Student: Which surface does the binder cover on this target, a DUF4424 domain-containing protein from Lysobacter? The design is a 64-residue minibinder.

Target sequence: MSSPVPVPTADSARTTVRGQAATIEVEMGYDAGRRSVEVRYRLRNNDKTQALAVFDRGNRHEVSIGRQPLGAIAAPTWKGMGEEVELFHIAAPLPNPRPISLPSPLALELAAGAEMSGAFKFGLVGAVAPKRLRWCLGVLPWQAPYFDSPTATDAGQIWRASFAAANEQERLCTPWYDVAKAVFLP

Starting binder: MEIKKEANEKDFVKAEVKLPGLKKSFIIDVPKEKGSNMIFVEDPDDEALEALVKNREEIFKRLL

Tutor: It covers a patch of strands and loops. Binder Phe40 lies against target Trp78, Met81, Phe122 and Leu124, while binder Ile39 and Val41 form backbone hydrogen bonds with target Val125 and Gly123. Binder Glu6 and Asp46 make salt bridges with target Arg67 and Arg34. All structures and outcomes here come from computation, and none has been measured.

Student: What happens with Glu33 to Pro and Ile39 to Phe, both at binder loop positions?

Tutor: The pair underperforms in silico, so the starting design remains the current lead. Pro33 still touches target Met81, and Phe39 adds packing against target Val125 while keeping its backbone bond. However, binder Met38 loses Val125 and binder Phe40 loses Met81, which may outweigh the gain.

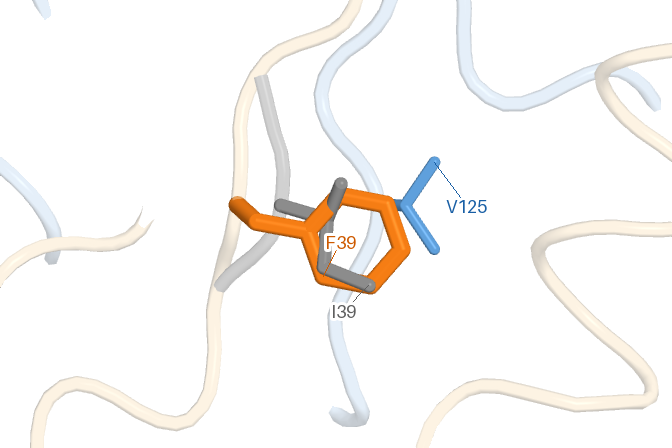
Ile39 to Phe beside target Val125, with the old side chain gray, the new one orange and the target blue. Throughout, dashed lines are the polar contacts of just the one model drawn; the text goes by what most predictions agree on, which may be fewer bonds.

Student: And Val41 to Ile in the fourth strand, with Leu49 to Trp in the helix?

Tutor: That scores far below the current lead. Val41 rested on target Gly123 and Leu49 on target Arg34, but the mutant cannot be placed reliably. Both side chains grow, so crowding is possible, though unconfirmed.

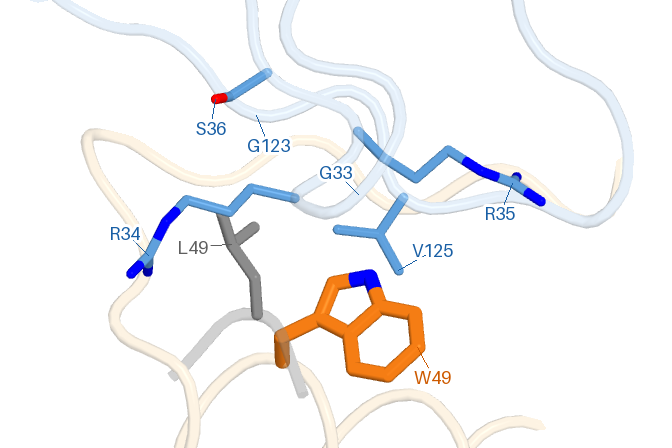
Leu49 to Trp, with target Arg34, Arg35, Ser36 and Val125.

Student: What about Lys10 to Phe alone, in a loop?

Tutor: It is predicted to destabilize the complex greatly. Neither residue makes lasting contact with the target, so the interface doesn't explain this. A hydrophobic ring may suit the binder's own loop poorly.

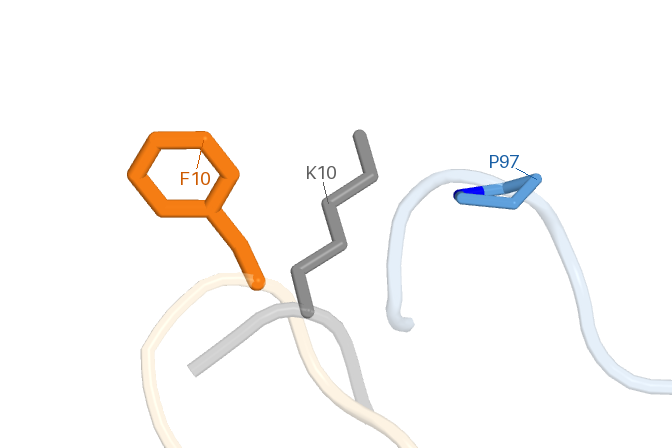
Lys10 to Phe, shown with target Pro97.

Student: How do Ile27 to Phe and Glu42 to Lys fare, in the third and fourth strands?

Tutor: They score below the current lead. Position 27 stays against target Arg67. Lys42 keeps glutamate's contact with target Ala75, adds Ala74 and hydrogen-bonds to the Ile73 backbone. Salt bridges also appear elsewhere, so the contacts leave the decline unexplained: a busier interface need not be a better one.

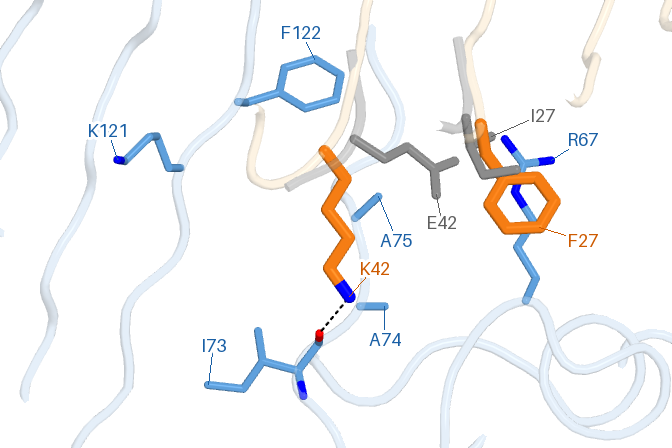
Glu42 to Lys and Ile27 to Phe, with target Arg67, Ile73, Ala74 and Ala75.

Student: In those same strands, what comes of Pro31 to Tyr with Val41 to Thr?

Tutor: This step underperforms badly in silico. Tyr31 keeps target Trp78 but trades Met81 for Gly80, and binder Phe40 loses Met81 too. Thr41 holds the backbone bond to target Gly123 without valine's packing. Either loss of nonpolar contact could matter.

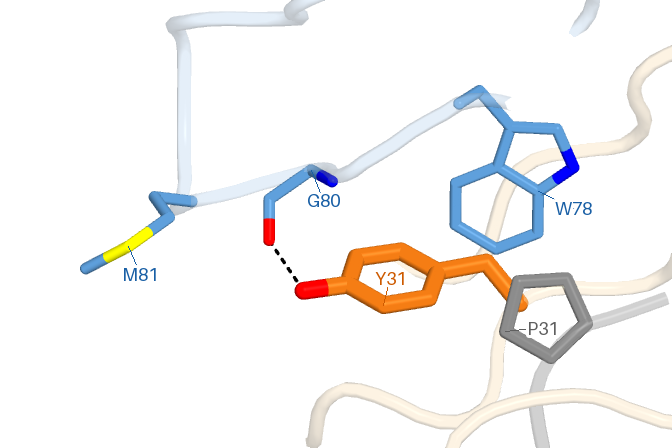
Pro31 to Tyr, with target Trp78, Gly80 and Met81.

Student: And the loop mutations Ile39 to Leu and Pro44 to His?

Tutor: Together they score far below the current lead. Ile39 was bonded to the backbone of target Val125, and Pro44 lay against target Lys121 and Phe122. The new arrangement is too uncertain to read. Losing proline's rigidity might contribute, but neither mutation is isolated.

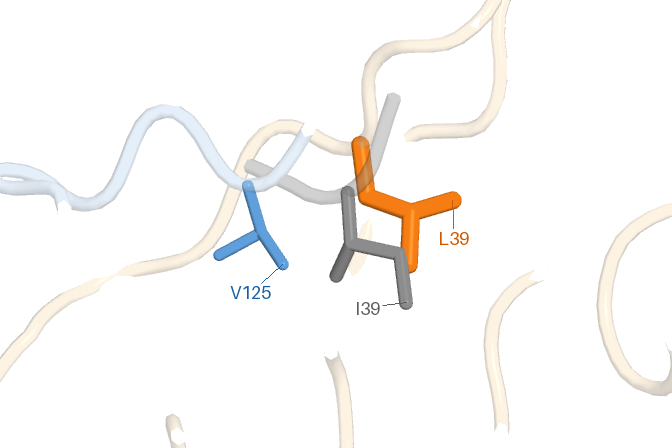
Ile39 to Leu beside target Val125.

Student: What does Phe40 to His do by itself, in the fourth strand?

Tutor: It is predicted to destabilize the complex severely, and no dependable binding geometry emerges. Phenylalanine sat among target Trp78, Met81, Phe122 and Leu124. Histidine's smaller, polar ring probably fits poorly among such hydrophobic neighbours, where its nitrogens would find few hydrogen-bond partners.

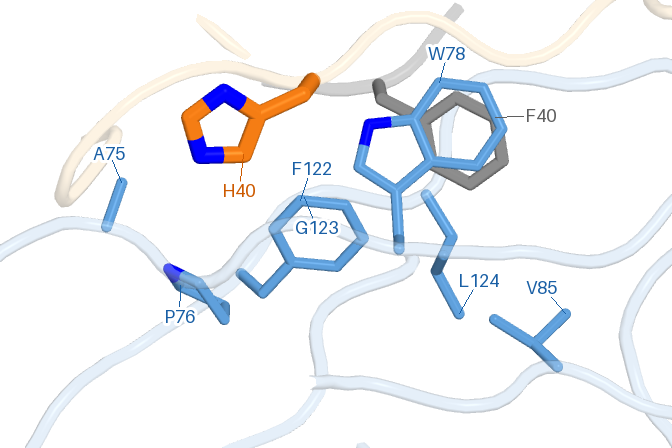
Phe40 to His among target Trp78, Val85, Phe122 and Leu124.

Student: Back in the loop, how about Ile39 to Tyr alone?

Tutor: It underperforms by a wide margin in silico. Tyr39 preserves the backbone bond and adds packing on target Val125, while binder Ile27 leaves target Arg67. As in the step containing Phe39, a local gain accompanies a loss elsewhere, suggesting that a ring here disturbs the binder's seating.

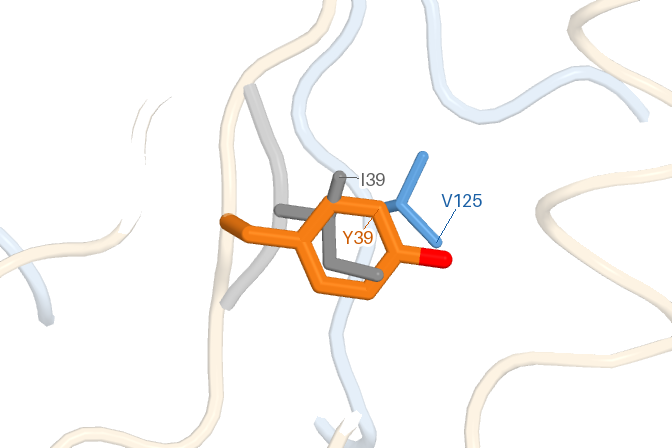
Ile39 to Tyr beside target Val125.

Student: What follows from Glu6 to Trp, in the first strand, with Val41 to Asn?

Tutor: The design scores far below the current lead, and the binder shifts. Trp6 touches target Arg67 but cannot replace the salt bridge. Asn41 gives up its backbone bond with target Gly123 and meets Ala75 instead. Binder Ile27 and Asp29 also lose their partners, so the disruption is widespread.

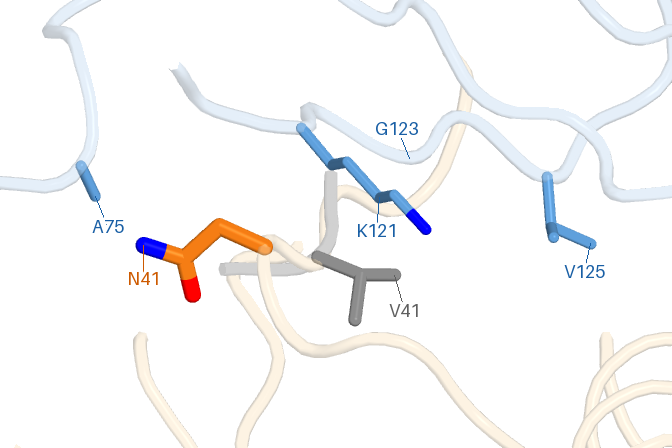
Val41 to Asn, with target Ala75, Lys121, Gly123 and Val125.

Student: And Asp29 to Ser, in the third strand?

Tutor: It outperforms the starting design in silico and becomes the current lead. Aspartate both touched and hydrogen-bonded to target Trp78, whereas serine only touches it. Removing a charge beside that largely nonpolar ring may be worth more than the hydrogen bond, since charged groups are costly to strip of water.

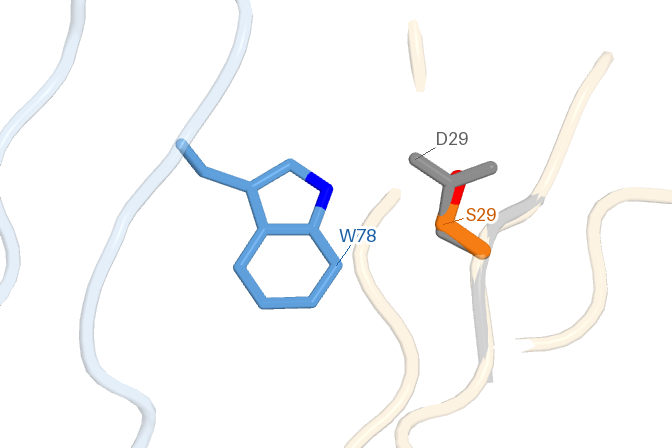
Asp29 to Ser beside target Trp78.

Student: With Ser29 carried forward, what about Lys14 to Arg, in the second strand, and Pro44 to Asp?

Tutor: They are predicted to destabilize the complex substantially. Arg14 forms a salt bridge with target Glu62 but, like lysine, sits near positive Arg67. Asp44 hydrogen-bonds to target Ser36 in place of proline's packing on Lys121 and Phe122. That lost packing is one plausible cause.

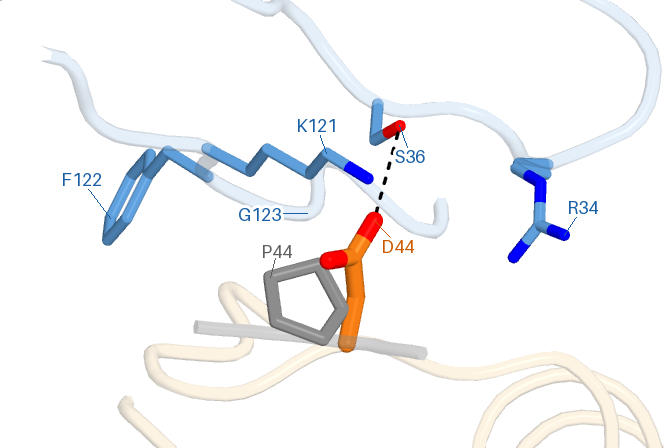
Pro44 to Asp, with target Ser36, Lys121 and Phe122.

Student: How does Glu42 to Gln do alongside Arg56 to Ala, in the helix?

Tutor: The pair scores far below the current lead. Glu42 had contacted target Ala75, and Arg56 target Val125. Alanine removes most of arginine's reach, but without a trustworthy model of this complex the cause stays open.

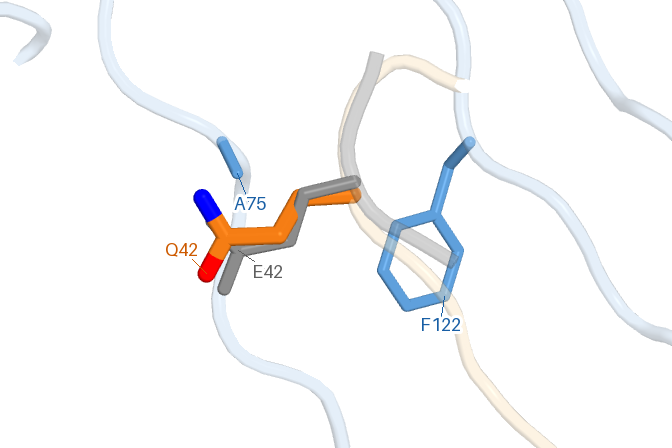
Glu42 to Gln, with target Ala75 and Phe122.

Student: What about Phe12 to Gly, in the second strand, with Phe40 to Leu?

Tutor: That underperforms heavily in silico. Phe12 leaned on target Trp78, which glycine hardly reaches. Leu40 retains target Trp78 and Phe122 but loses Met81 and Leu124. Both mutations thin the hydrophobic cover, and glycine may also loosen its strand.

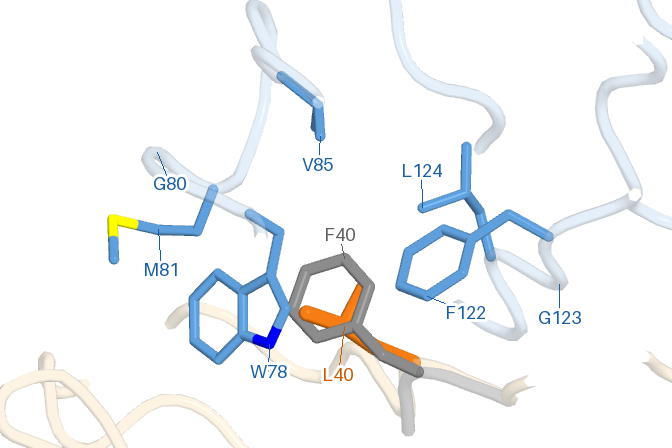
Phe40 to Leu among target Trp78, Met81, Phe122 and Leu124.

Student: And Ser36 to Ala with Asp43 to Asn, both in loops?

Tutor: This step scores above the current lead, and both mutations are kept. Ala36 touches target Met81 as serine did, and its methyl group may suit that nonpolar neighbour better. Asn43 loses aspartate's backbone bond to target Lys121, only grazing it and Ala75. The contacts don't reveal which change helps.

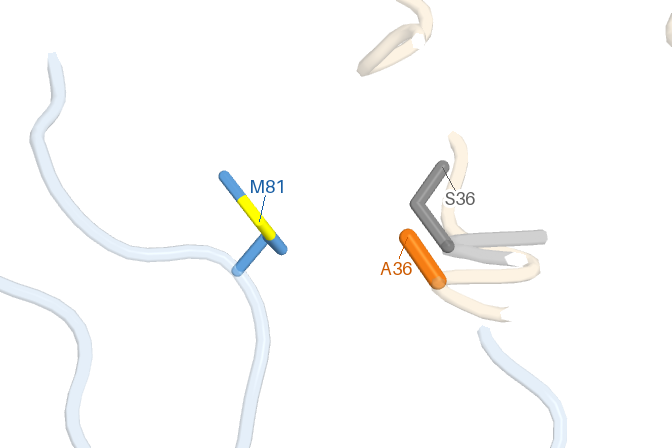
Ser36 to Ala beside target Met81.

Student: What happens with the strand mutations Lys14 to Asn and Ser29 to Val?

Tutor: They are predicted to destabilize the complex strongly. Asn14 removes a positive charge near target Arg67 but finds no regular partner. Val29 still meets target Trp78, yet binder Phe12 loses Trp78 and binder Ile27 loses Arg67. Either mutation might have unsettled these neighbouring strands.

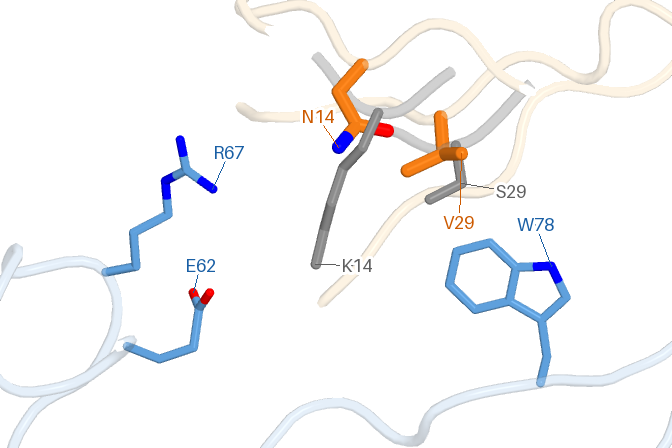
Ser29 to Val and Lys14 to Asn, with target Glu62, Arg67 and Trp78.

Student: How about Phe12 to Tyr with the loop mutation Met38 to Gln?

Tutor: The pair outperforms the current lead in silico, so both carry forward. Tyr12 keeps an aromatic ring on target Trp78. Met38 lay against target Leu124, Val125 and Gly126, whereas Gln38 hydrogen-bonds to the backbones of Met81 and Gly126. Binder Ile39, Val41 and Val53 gain packing on Val125 as Arg56 loses it. An amide plausibly suits those backbone groups, though the credit cannot be divided.

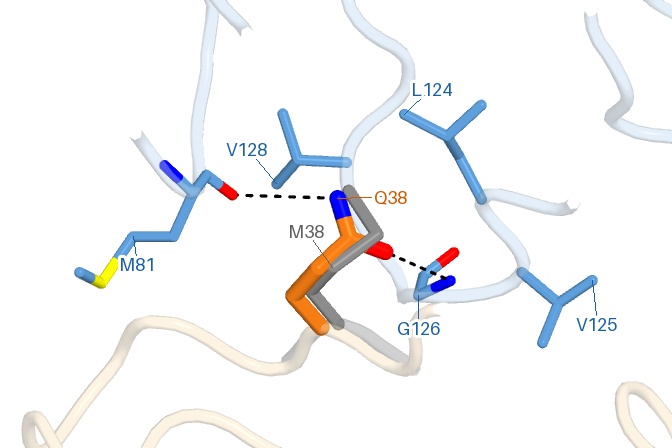
Met38 to Gln, with target Met81, Leu124, Val125 and Gly126.

Student: What does Glu6 to Ala do alone?

Tutor: It scores about level with the current lead and is not adopted. The salt bridge to target Arg67 disappears, leaving only a glancing contact. That bridge apparently contributes little, as is common for charge pairs exposed to water.

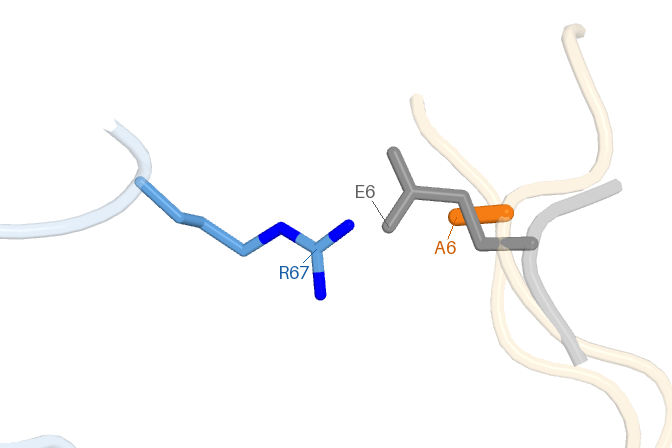
Glu6 to Ala beside target Arg67.

Student: And Phe40 to Met?

Tutor: Predicted stability is essentially unchanged, so Phe40 stays. Methionine reaches target Trp78, Met81, Phe122 and Leu124, though it misses Val85, which phenylalanine touches in the current lead. Compared with histidine and leucine, this suggests that hydrophobic character and reach matter more than a ring.

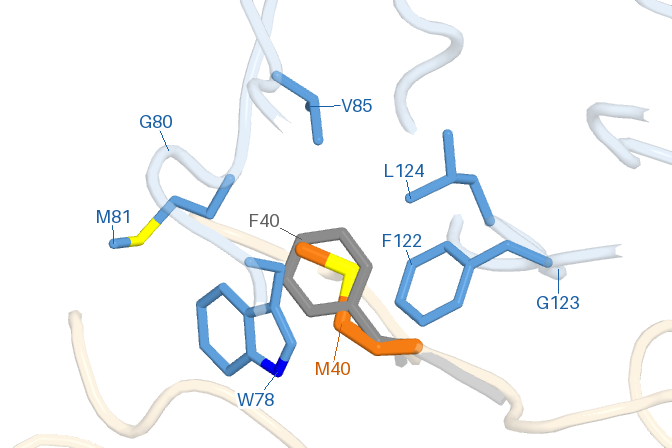
Phe40 to Met among target Trp78, Met81, Val85, Phe122 and Leu124.

Student: Which design is best overall?

Tutor: The one carrying Phe12 to Tyr, Asp29 to Ser, Ser36 to Ala, Met38 to Gln and Asp43 to Asn. It far outperforms the start in silico, and its interface is predicted with confidence.

Final binder: MEIKKEANEKDYVKAEVKLPGLKKSFIISVPKEKGANQIFVENPDDEALEALVKNREEIFKRLL

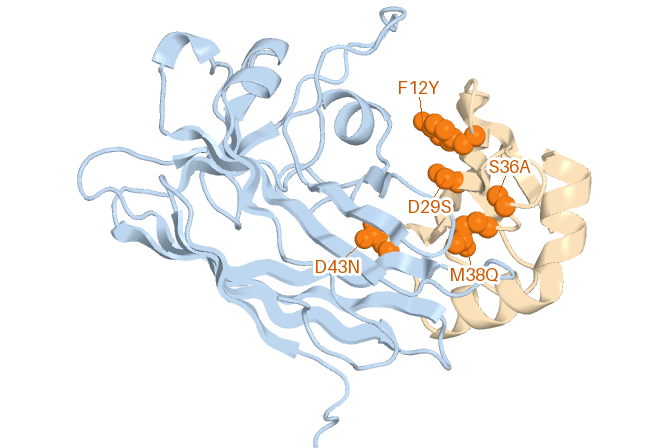
The final complex, with the target pale blue, the binder pale orange and side chains that differ from the start as orange spheres.

Student: So what does this target want from a binder?

Tutor: The predictions favor a large hydrophobic side chain, Phe or Met, at binder position 40, facing target Trp78, Met81, Phe122 and Leu124. On either side, binder Ile39 and Val41 pair with the backbone of target Val125 and Gly123. Around Trp78, the favored binder has an aromatic residue at 12, a small neutral serine at 29 and proline at 31. Near Met81 it has Ala36 and the hydrogen-bonding Gln38, though each arrived with another mutation. The salt bridge from binder Glu6 looks optional.

The predictions argue against histidine at binder position 40, an aromatic ring at 39 and phenylalanine at 10. They also favor leaving Val41, Pro44, Leu49 and Arg56 alone, although that evidence comes only from paired mutations. Overall, they favor preserving the hydrophobic cover and backbone pairing over collecting extra salt bridges around them.